User: The target is a DUF1311 domain-containing protein from Campylobacterota.

Target sequence: MKKFLLLAIVSLAFADMKTSQIVAIDAIIQTYKSRLACLENNEANFCIDKFPLDQRSDTLAKTFAMSFPKAFYASKLQRDIKILEKQKLCFGRAVSEIEAKKCFNQF

Starting binder: KKKKKKKKKKEKKKKELEEFLKNVIKFLKRMKKILKELIKENPGNPEKIKEILKDYKEYRLSMIGLVKEEFKDLV

This is the structural model for those sequences.
């Protein structure tokens, strides 16, 4: 009885961890897609402020956008979205913590 | 004639890569300064410091990827 309950708790914790990671990755993907659409007609700093993530990430994004033409920031966002989509699929396929940990390290 | 045009296009692209790499150096200096300040603001928090160093790594990888995509004929 206690071993079965412990297995059930560990299984639920793993499923909750996967779901939390996928939701977080999706939120970042949507922010980056919104920034990409915004860049068609706006400056990078405006788009970062309109679709923020957090202070640290946004400060680094503005520093990048200040250092390079707008087109390079758009290219970076496109690359980051592709990487995040692959990472999301990796978590979706993972059936163990070892496999999920590889998803963090692979990307 | 065709060979000359290809050589001139490749030389122009090489100059664009050199300018891009100069901007990379400037960006990395700015980012290091920002990251050093963020690390000082989080003393004794190794998890936050790991997140900060991961952000630095991701920007370095992004710039390597941009070189591979935008300047693939030179690399």

Advisor: Every structure and binding outcome here is computed by a model, not measured.

User: The first mutation is p.Phe20Val, in the binder's first helix. Does this mutant outperform the starting design?

Advisor: The starting design has no reliable placement on the target, so Phe20 has no contacts to report. The mutant is predicted to outperform it and becomes the running best. Val20 rests against target Phe72, suggesting that a compact hydrophobic side chain fits where a bulky ring does not.

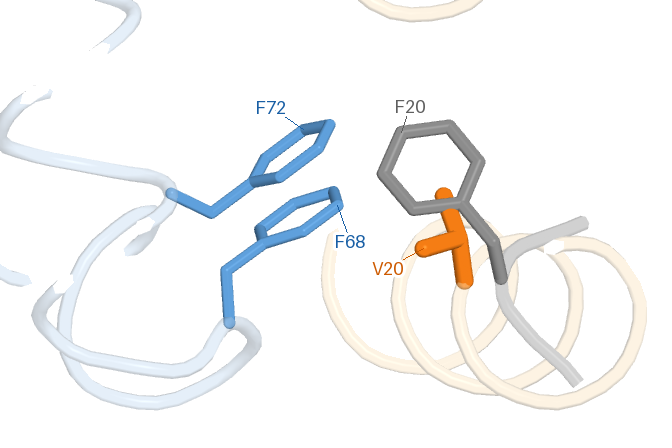
The p.Phe20Val site, with the old side chain gray, the new one orange, and target Phe68 and Phe72 blue. Throughout, dashed lines are the polar contacts of just the one model drawn; the description keeps to bonds found in a majority of the models.

User: In the second helix, binder Tyr59 lies against target Leu60, Phe64 and Lys76. Does binding rise after p.Tyr59Glu?

Advisor: No, predicted binding stays about flat, so Tyr59 remains. Glu59 keeps the Leu60 contact and forms a salt bridge with Lys76. Binder Leu66 picks up target Phe64, while binder Ser62 loses its hydrogen bond to target Asp80. The gains may roughly offset the losses.

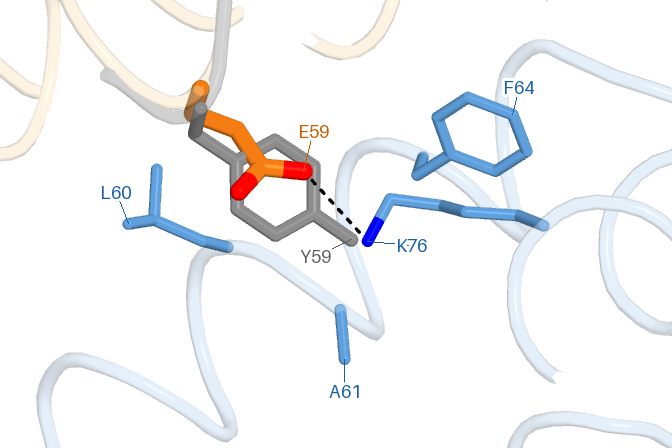
The p.Tyr59Glu site with target Leu60, Ala61, Phe64 and Lys76.

User: Nearby, binder Tyr56 touches target Arg56 and Leu60. Is p.Tyr56Met likely to reinforce the interaction?

Advisor: No, it is predicted to undermine it severely. The mutant has no dependable bound arrangement. Flexible methionine may be a poor substitute for the broad, rigid surface of the ring.

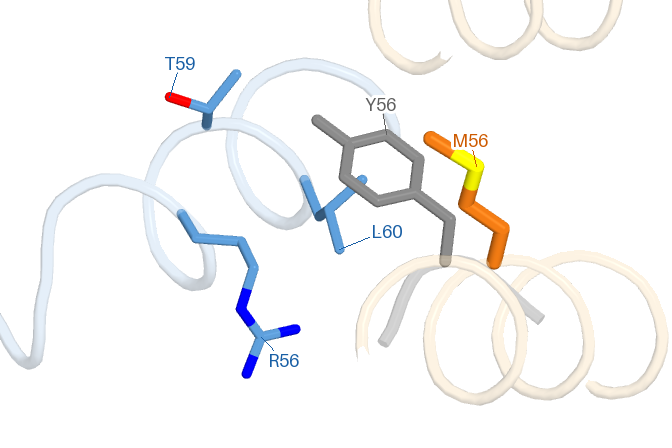
The p.Tyr56Met site with target Arg56, Thr59 and Leu60.

User: Binder Lys48, in the second helix, sits close to another positive charge, target Arg56. Is binding stronger or weaker with p.Lys48Ser?

Advisor: Much weaker in the prediction, with no convincing docked position. Removing a repulsion would ordinarily help, so the contacts do not explain this. Serine's lower tendency to form helices is one possibility.

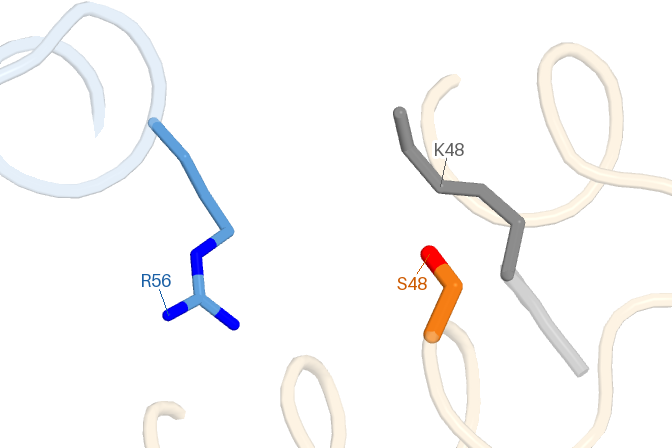
The p.Lys48Ser site with target Arg56.

User: Back at binder Tyr59, which contacts target Leu60, Phe64 and Lys76, what happens to affinity with p.Tyr59Leu?

Advisor: Predicted affinity falls sharply, and the binder's placement becomes uncertain. Hydrophobicity alone seems insufficient here, since leucine offers neither tyrosine's long aromatic surface nor glutamate's charge pairing.

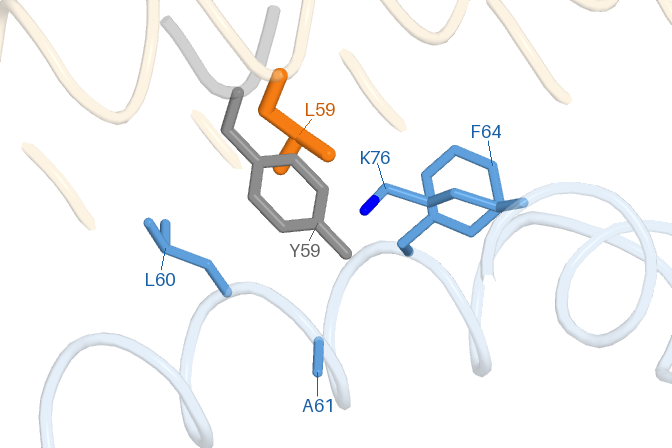
The p.Tyr59Leu site with target Leu60, Ala61, Phe64 and Lys76.

User: The mutation p.Tyr59Asp replaces that same ring. Would you tag this mutant better, worse or a tie?

Advisor: Worse, by a large predicted margin, and there is no trustworthy complex to inspect. Aspartate carries glutamate's charge but is one carbon shorter and less suited to a helix. It may fail to reach target Lys76, leaving nothing to compensate for the missing ring.

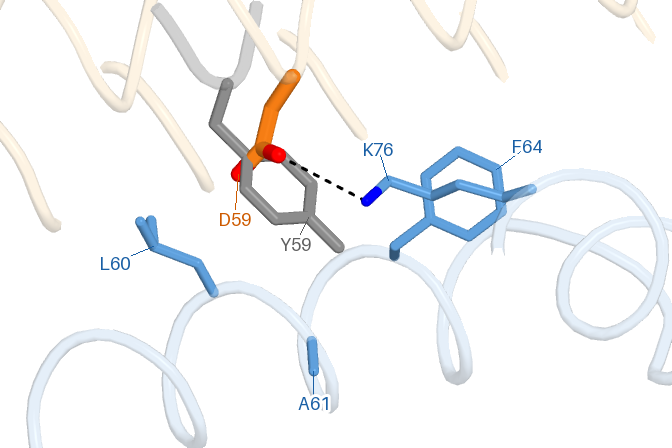
The p.Tyr59Asp site with target Leu60, Ala61, Phe64 and Lys76.

User: In the first helix, binder Asn23 meets target Ser67 and Phe68. Does the p.Asn23Leu mutant outperform the running best?

Advisor: No, it is predicted to underperform, and its position on the target is unresolved. Leucine's branched, nonpolar bulk may be hard to accommodate where the helix passes close to the target.

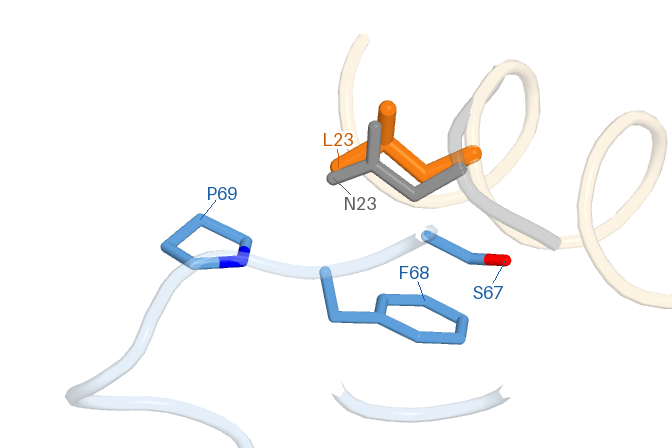
The p.Asn23Leu site with target Ser67, Phe68 and Pro69.

User: Further along that helix, binder Ile34 sits against target Thr59 and Thr63. Can you determine whether binding rises after p.Ile34Val?

Advisor: Modelled binding falls steeply, and no reliable complex emerges. Valine is only one carbon smaller, but it may be too short to engage this threonine surface.

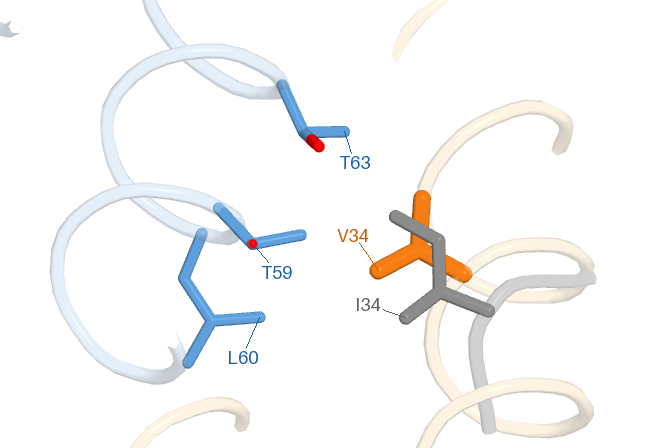
The p.Ile34Val site with target Thr59, Leu60 and Thr63.

User: Binder Met63, in the second helix, nestles against target Phe64 and Phe68. Is the interaction likely to be reinforced by p.Met63Ile?

Advisor: No, the prediction has it undermined. Ile63 keeps Phe64 but loses Phe68. Binder Phe27 and Arg30 lose hydrogen bonds to target Ser67 and Met66, respectively, and binder Leu38 gains packing against target Arg56 as binder Asp55 loses it. Methionine's longer, flexible chain probably spans both rings, whereas isoleucine may shift how the binder sits.

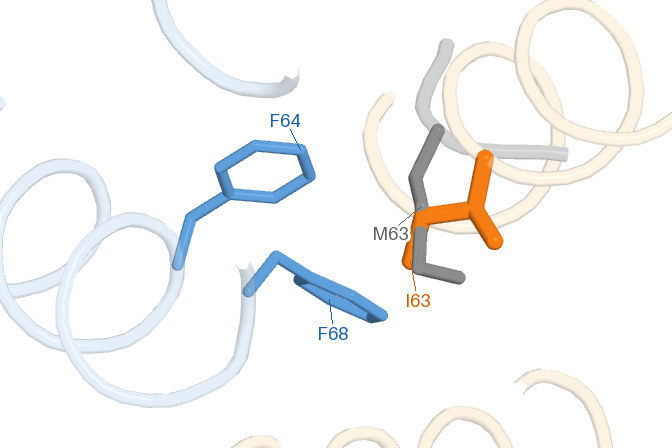
The p.Met63Ile site with target Phe64 and Phe68.

User: In the same helix, binder Asp55 touches target Arg56 and forms a salt bridge with it. Which word fits binding with p.Asp55His, stronger or weaker?

Advisor: Weaker, and greatly so in the model, which cannot place the mutant with confidence. Histidine is bulkier and mostly neutral, so it probably forfeits the attraction to the arginine.

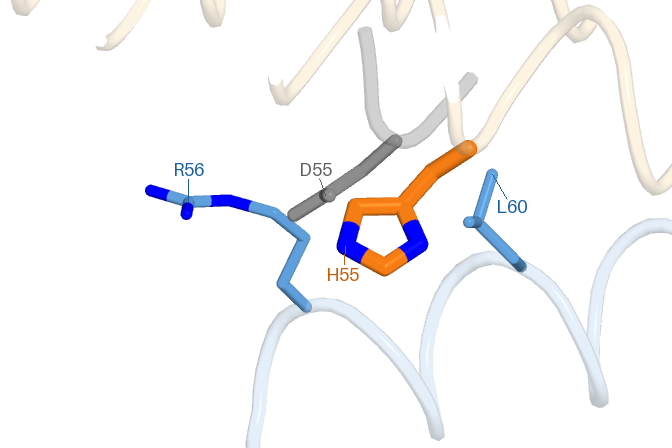
The p.Asp55His site with target Arg56 and Leu60.

User: Returning to binder Asn23, beside target Ser67 and Phe68, what happens to affinity with p.Asn23Gly?

Advisor: Predicted affinity rises, and this mutant, which also carries Val20, becomes the running best. Gly23 only grazes those two residues, but binder Val20 now reaches target Phe68 and binder Lys26 meets target Ser67. Removing the side chain may let the helix settle closer, which would also fit leucine's poor showing.

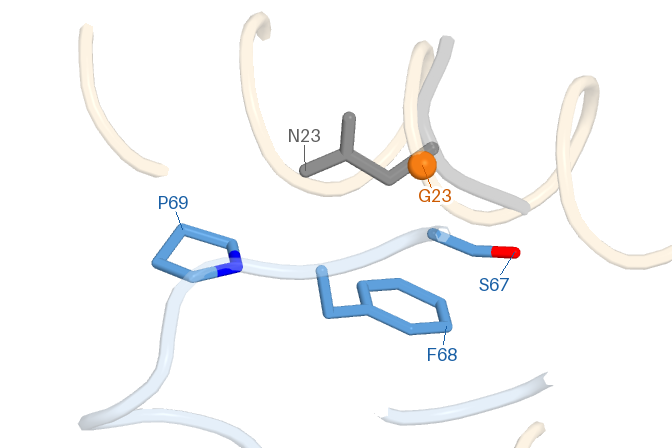
The p.Asn23Gly site with target Ser67, Phe68 and Pro69.

User: Binder Val20 now contacts both target Phe68 and Phe72. Is p.Val20Asn better, worse or a tie?

Advisor: Worse, according to the prediction. Asn20 retains only Phe72. Elsewhere, binder Tyr59 gains packing and a hydrogen bond with target Ala61, binder Asp55 shifts its packing from target Arg56 to Leu60, and binder Ile34 loses target Thr59. A polar amide probably suits the aromatic patch less well than valine.

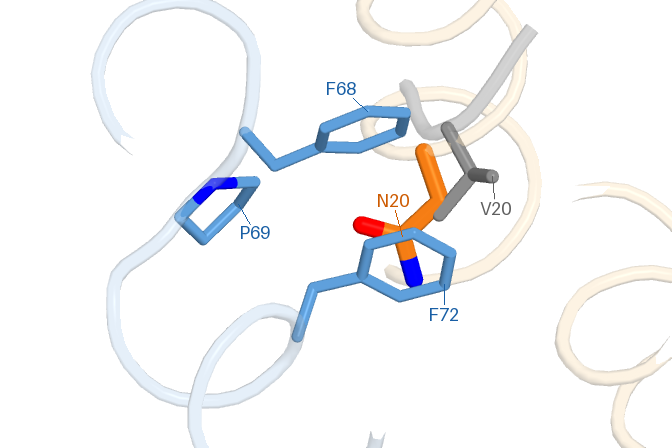
The p.Val20Asn site with target Phe68, Pro69 and Phe72.

User: Late in the second helix, binder Phe71 only brushes target Phe72. Does p.Phe71Leu outperform the running best?

Advisor: No, it is predicted to underperform badly, with no well-defined binding position. So faint a contact does not explain the loss. The ring might instead support the binder's own fold.

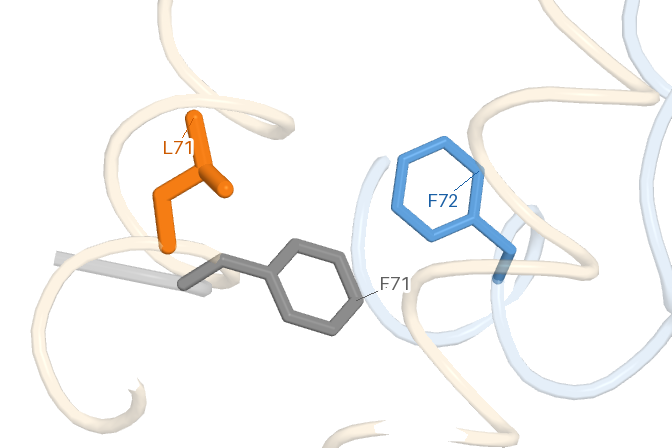
The p.Phe71Leu site with target Phe72.

User: Binder Leu66, also in the second helix, lies among target Phe72, Ser75, Lys76 and Arg79. Does binding rise after p.Leu66Tyr?

Advisor: No, computed binding drops a long way, and the mutant lacks a credible fit to the target. Tyrosine is probably too large for a recess that leucine fills well.

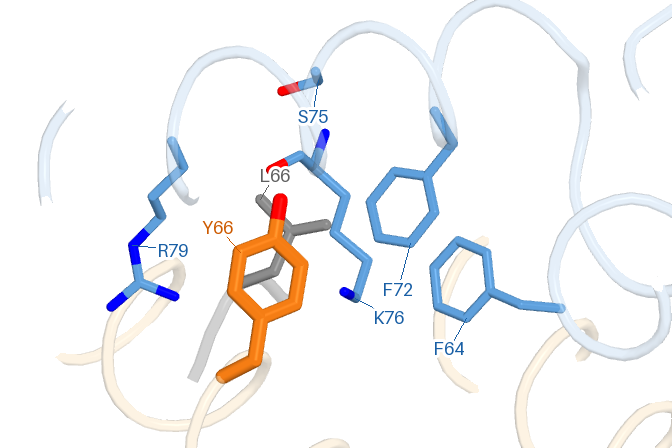
The p.Leu66Tyr site with target Phe64, Phe72, Ser75, Lys76 and Arg79.

User: Its neighbour, binder Val67, touches target Phe72. Is p.Val67Ile likely to reinforce the interaction?

Advisor: No, the prediction leaves it about as it is, so Val67 stays. Ile67 still touches Phe72, while binder Glu70 loses its contact with that ring. The extra carbon seems tolerated but adds no evident benefit.

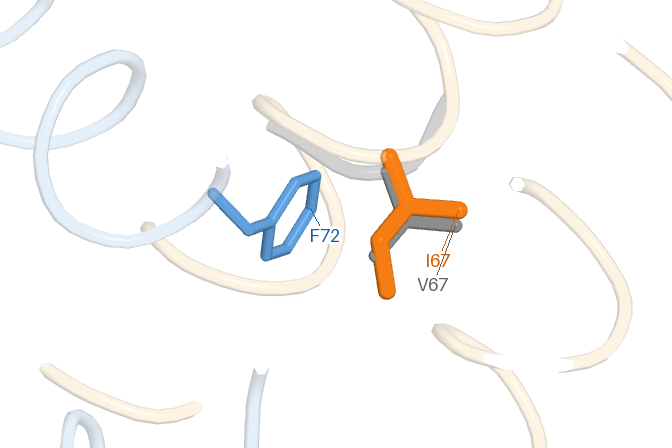
The p.Val67Ile site with target Phe72.

User: Binder Ile34 still rests on target Thr59 and Thr63. Is binding stronger or weaker with p.Ile34Gln?

Advisor: Stronger, as modelled, and Gln34 joins Val20 and Gly23 in the running best. It trades isoleucine's packing for a hydrogen bond to Thr63. Binder Tyr56 gains contact with target Arg56, and binder Phe27 swaps its backbone hydrogen bond to target Ser67 for packing. Glutamine's length and polar tip plausibly suit a threonine that valine may struggle to reach.

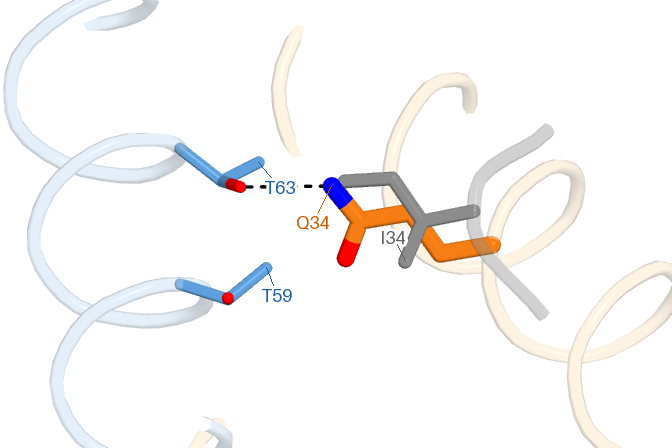
The p.Ile34Gln site with target Thr59 and Thr63.

User: With Gln34 in place, binder Val20 still lies against target Phe68 and Phe72. What happens to affinity with p.Val20Asn in this setting?

Advisor: Predicted affinity falls sharply, so Val20 stays. Asn20 touches both rings, and binder Gln34 and Ile52 gain packing against target Thr63 and Arg56, respectively. However, target Arg79 loses its salt bridge and packing with binder Glu69, along with its hydrogen bond to the backbone of binder Ser62. Burying an amide against aromatic rings is probably costly even when contact persists, and the losses at Arg79 may add to the penalty.

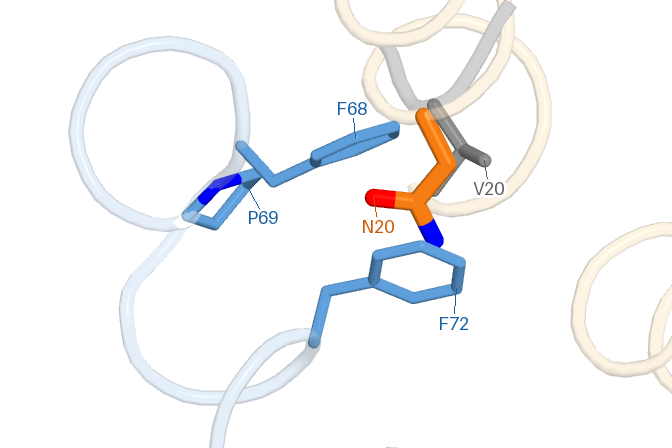
The p.Val20Asn site with target Phe68, Pro69 and Phe72.

User: Which design is best overall?

Advisor: It is the one carrying p.Phe20Val, p.Asn23Gly and p.Ile34Gln. It is predicted to bind far better than the starting design, and its interface is modelled with confidence.

Final sequence: KKKKKKKKKKEKKKKELEEVLKGVIKFLKRMKKQLKELIKENPGNPEKIKEILKDYKEYRLSMIGLVKEEFKDLV

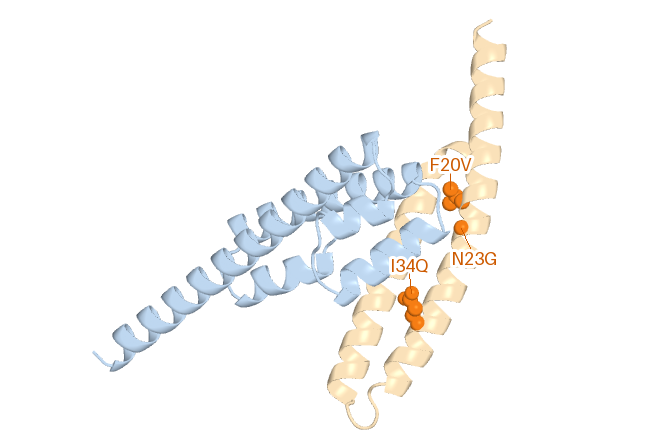
The whole final complex, with the target pale blue, the binder pale orange, and side chains that differ from the start as orange spheres.

User: What does this target want from a binder?

Advisor: The predictions favor well-fitted hydrophobic side chains over the target's aromatic patch of Phe64, Phe68 and Phe72. The binder covers it with Val20, Val24 and Phe27 from the first helix and Tyr59, Met63, Leu66 and Val67 from the second. Shape appears to matter as much as hydrophobicity: position 20 does best small and nonpolar, 63 long and flexible, and 66 as leucine, while 67 accepts valine or isoleucine. Glycine is favored at binder position 23, apparently because it lets its neighbours reach the target. Tyrosine suits binder positions 56 and 59, beside target Leu60, although glutamate does about as well at 59.

Around that core, the predictions favor polar partners with enough reach. Binder Gln34 forms a hydrogen bond with target Thr63, as binder Arg30 does with target Ser67 and the backbone of target Met66. Acidic residues meet the target's arginines, with binder Glu51 and Asp55 pairing with target Arg56 and binder Glu69 with target Arg79. Of those acids, only Asp55 is probed by a mutation.

On the binder, the predictions argue against phenylalanine or asparagine at 20, leucine at 23, tyrosine at 66, methionine at 56 and histidine at 55. They also disfavor several substitutions that shorten reach: valine at 34, leucine or aspartate at 59, and isoleucine at 63. Finally, they favor keeping binder Lys48 and Phe71, even though their contacts with the target do not show why.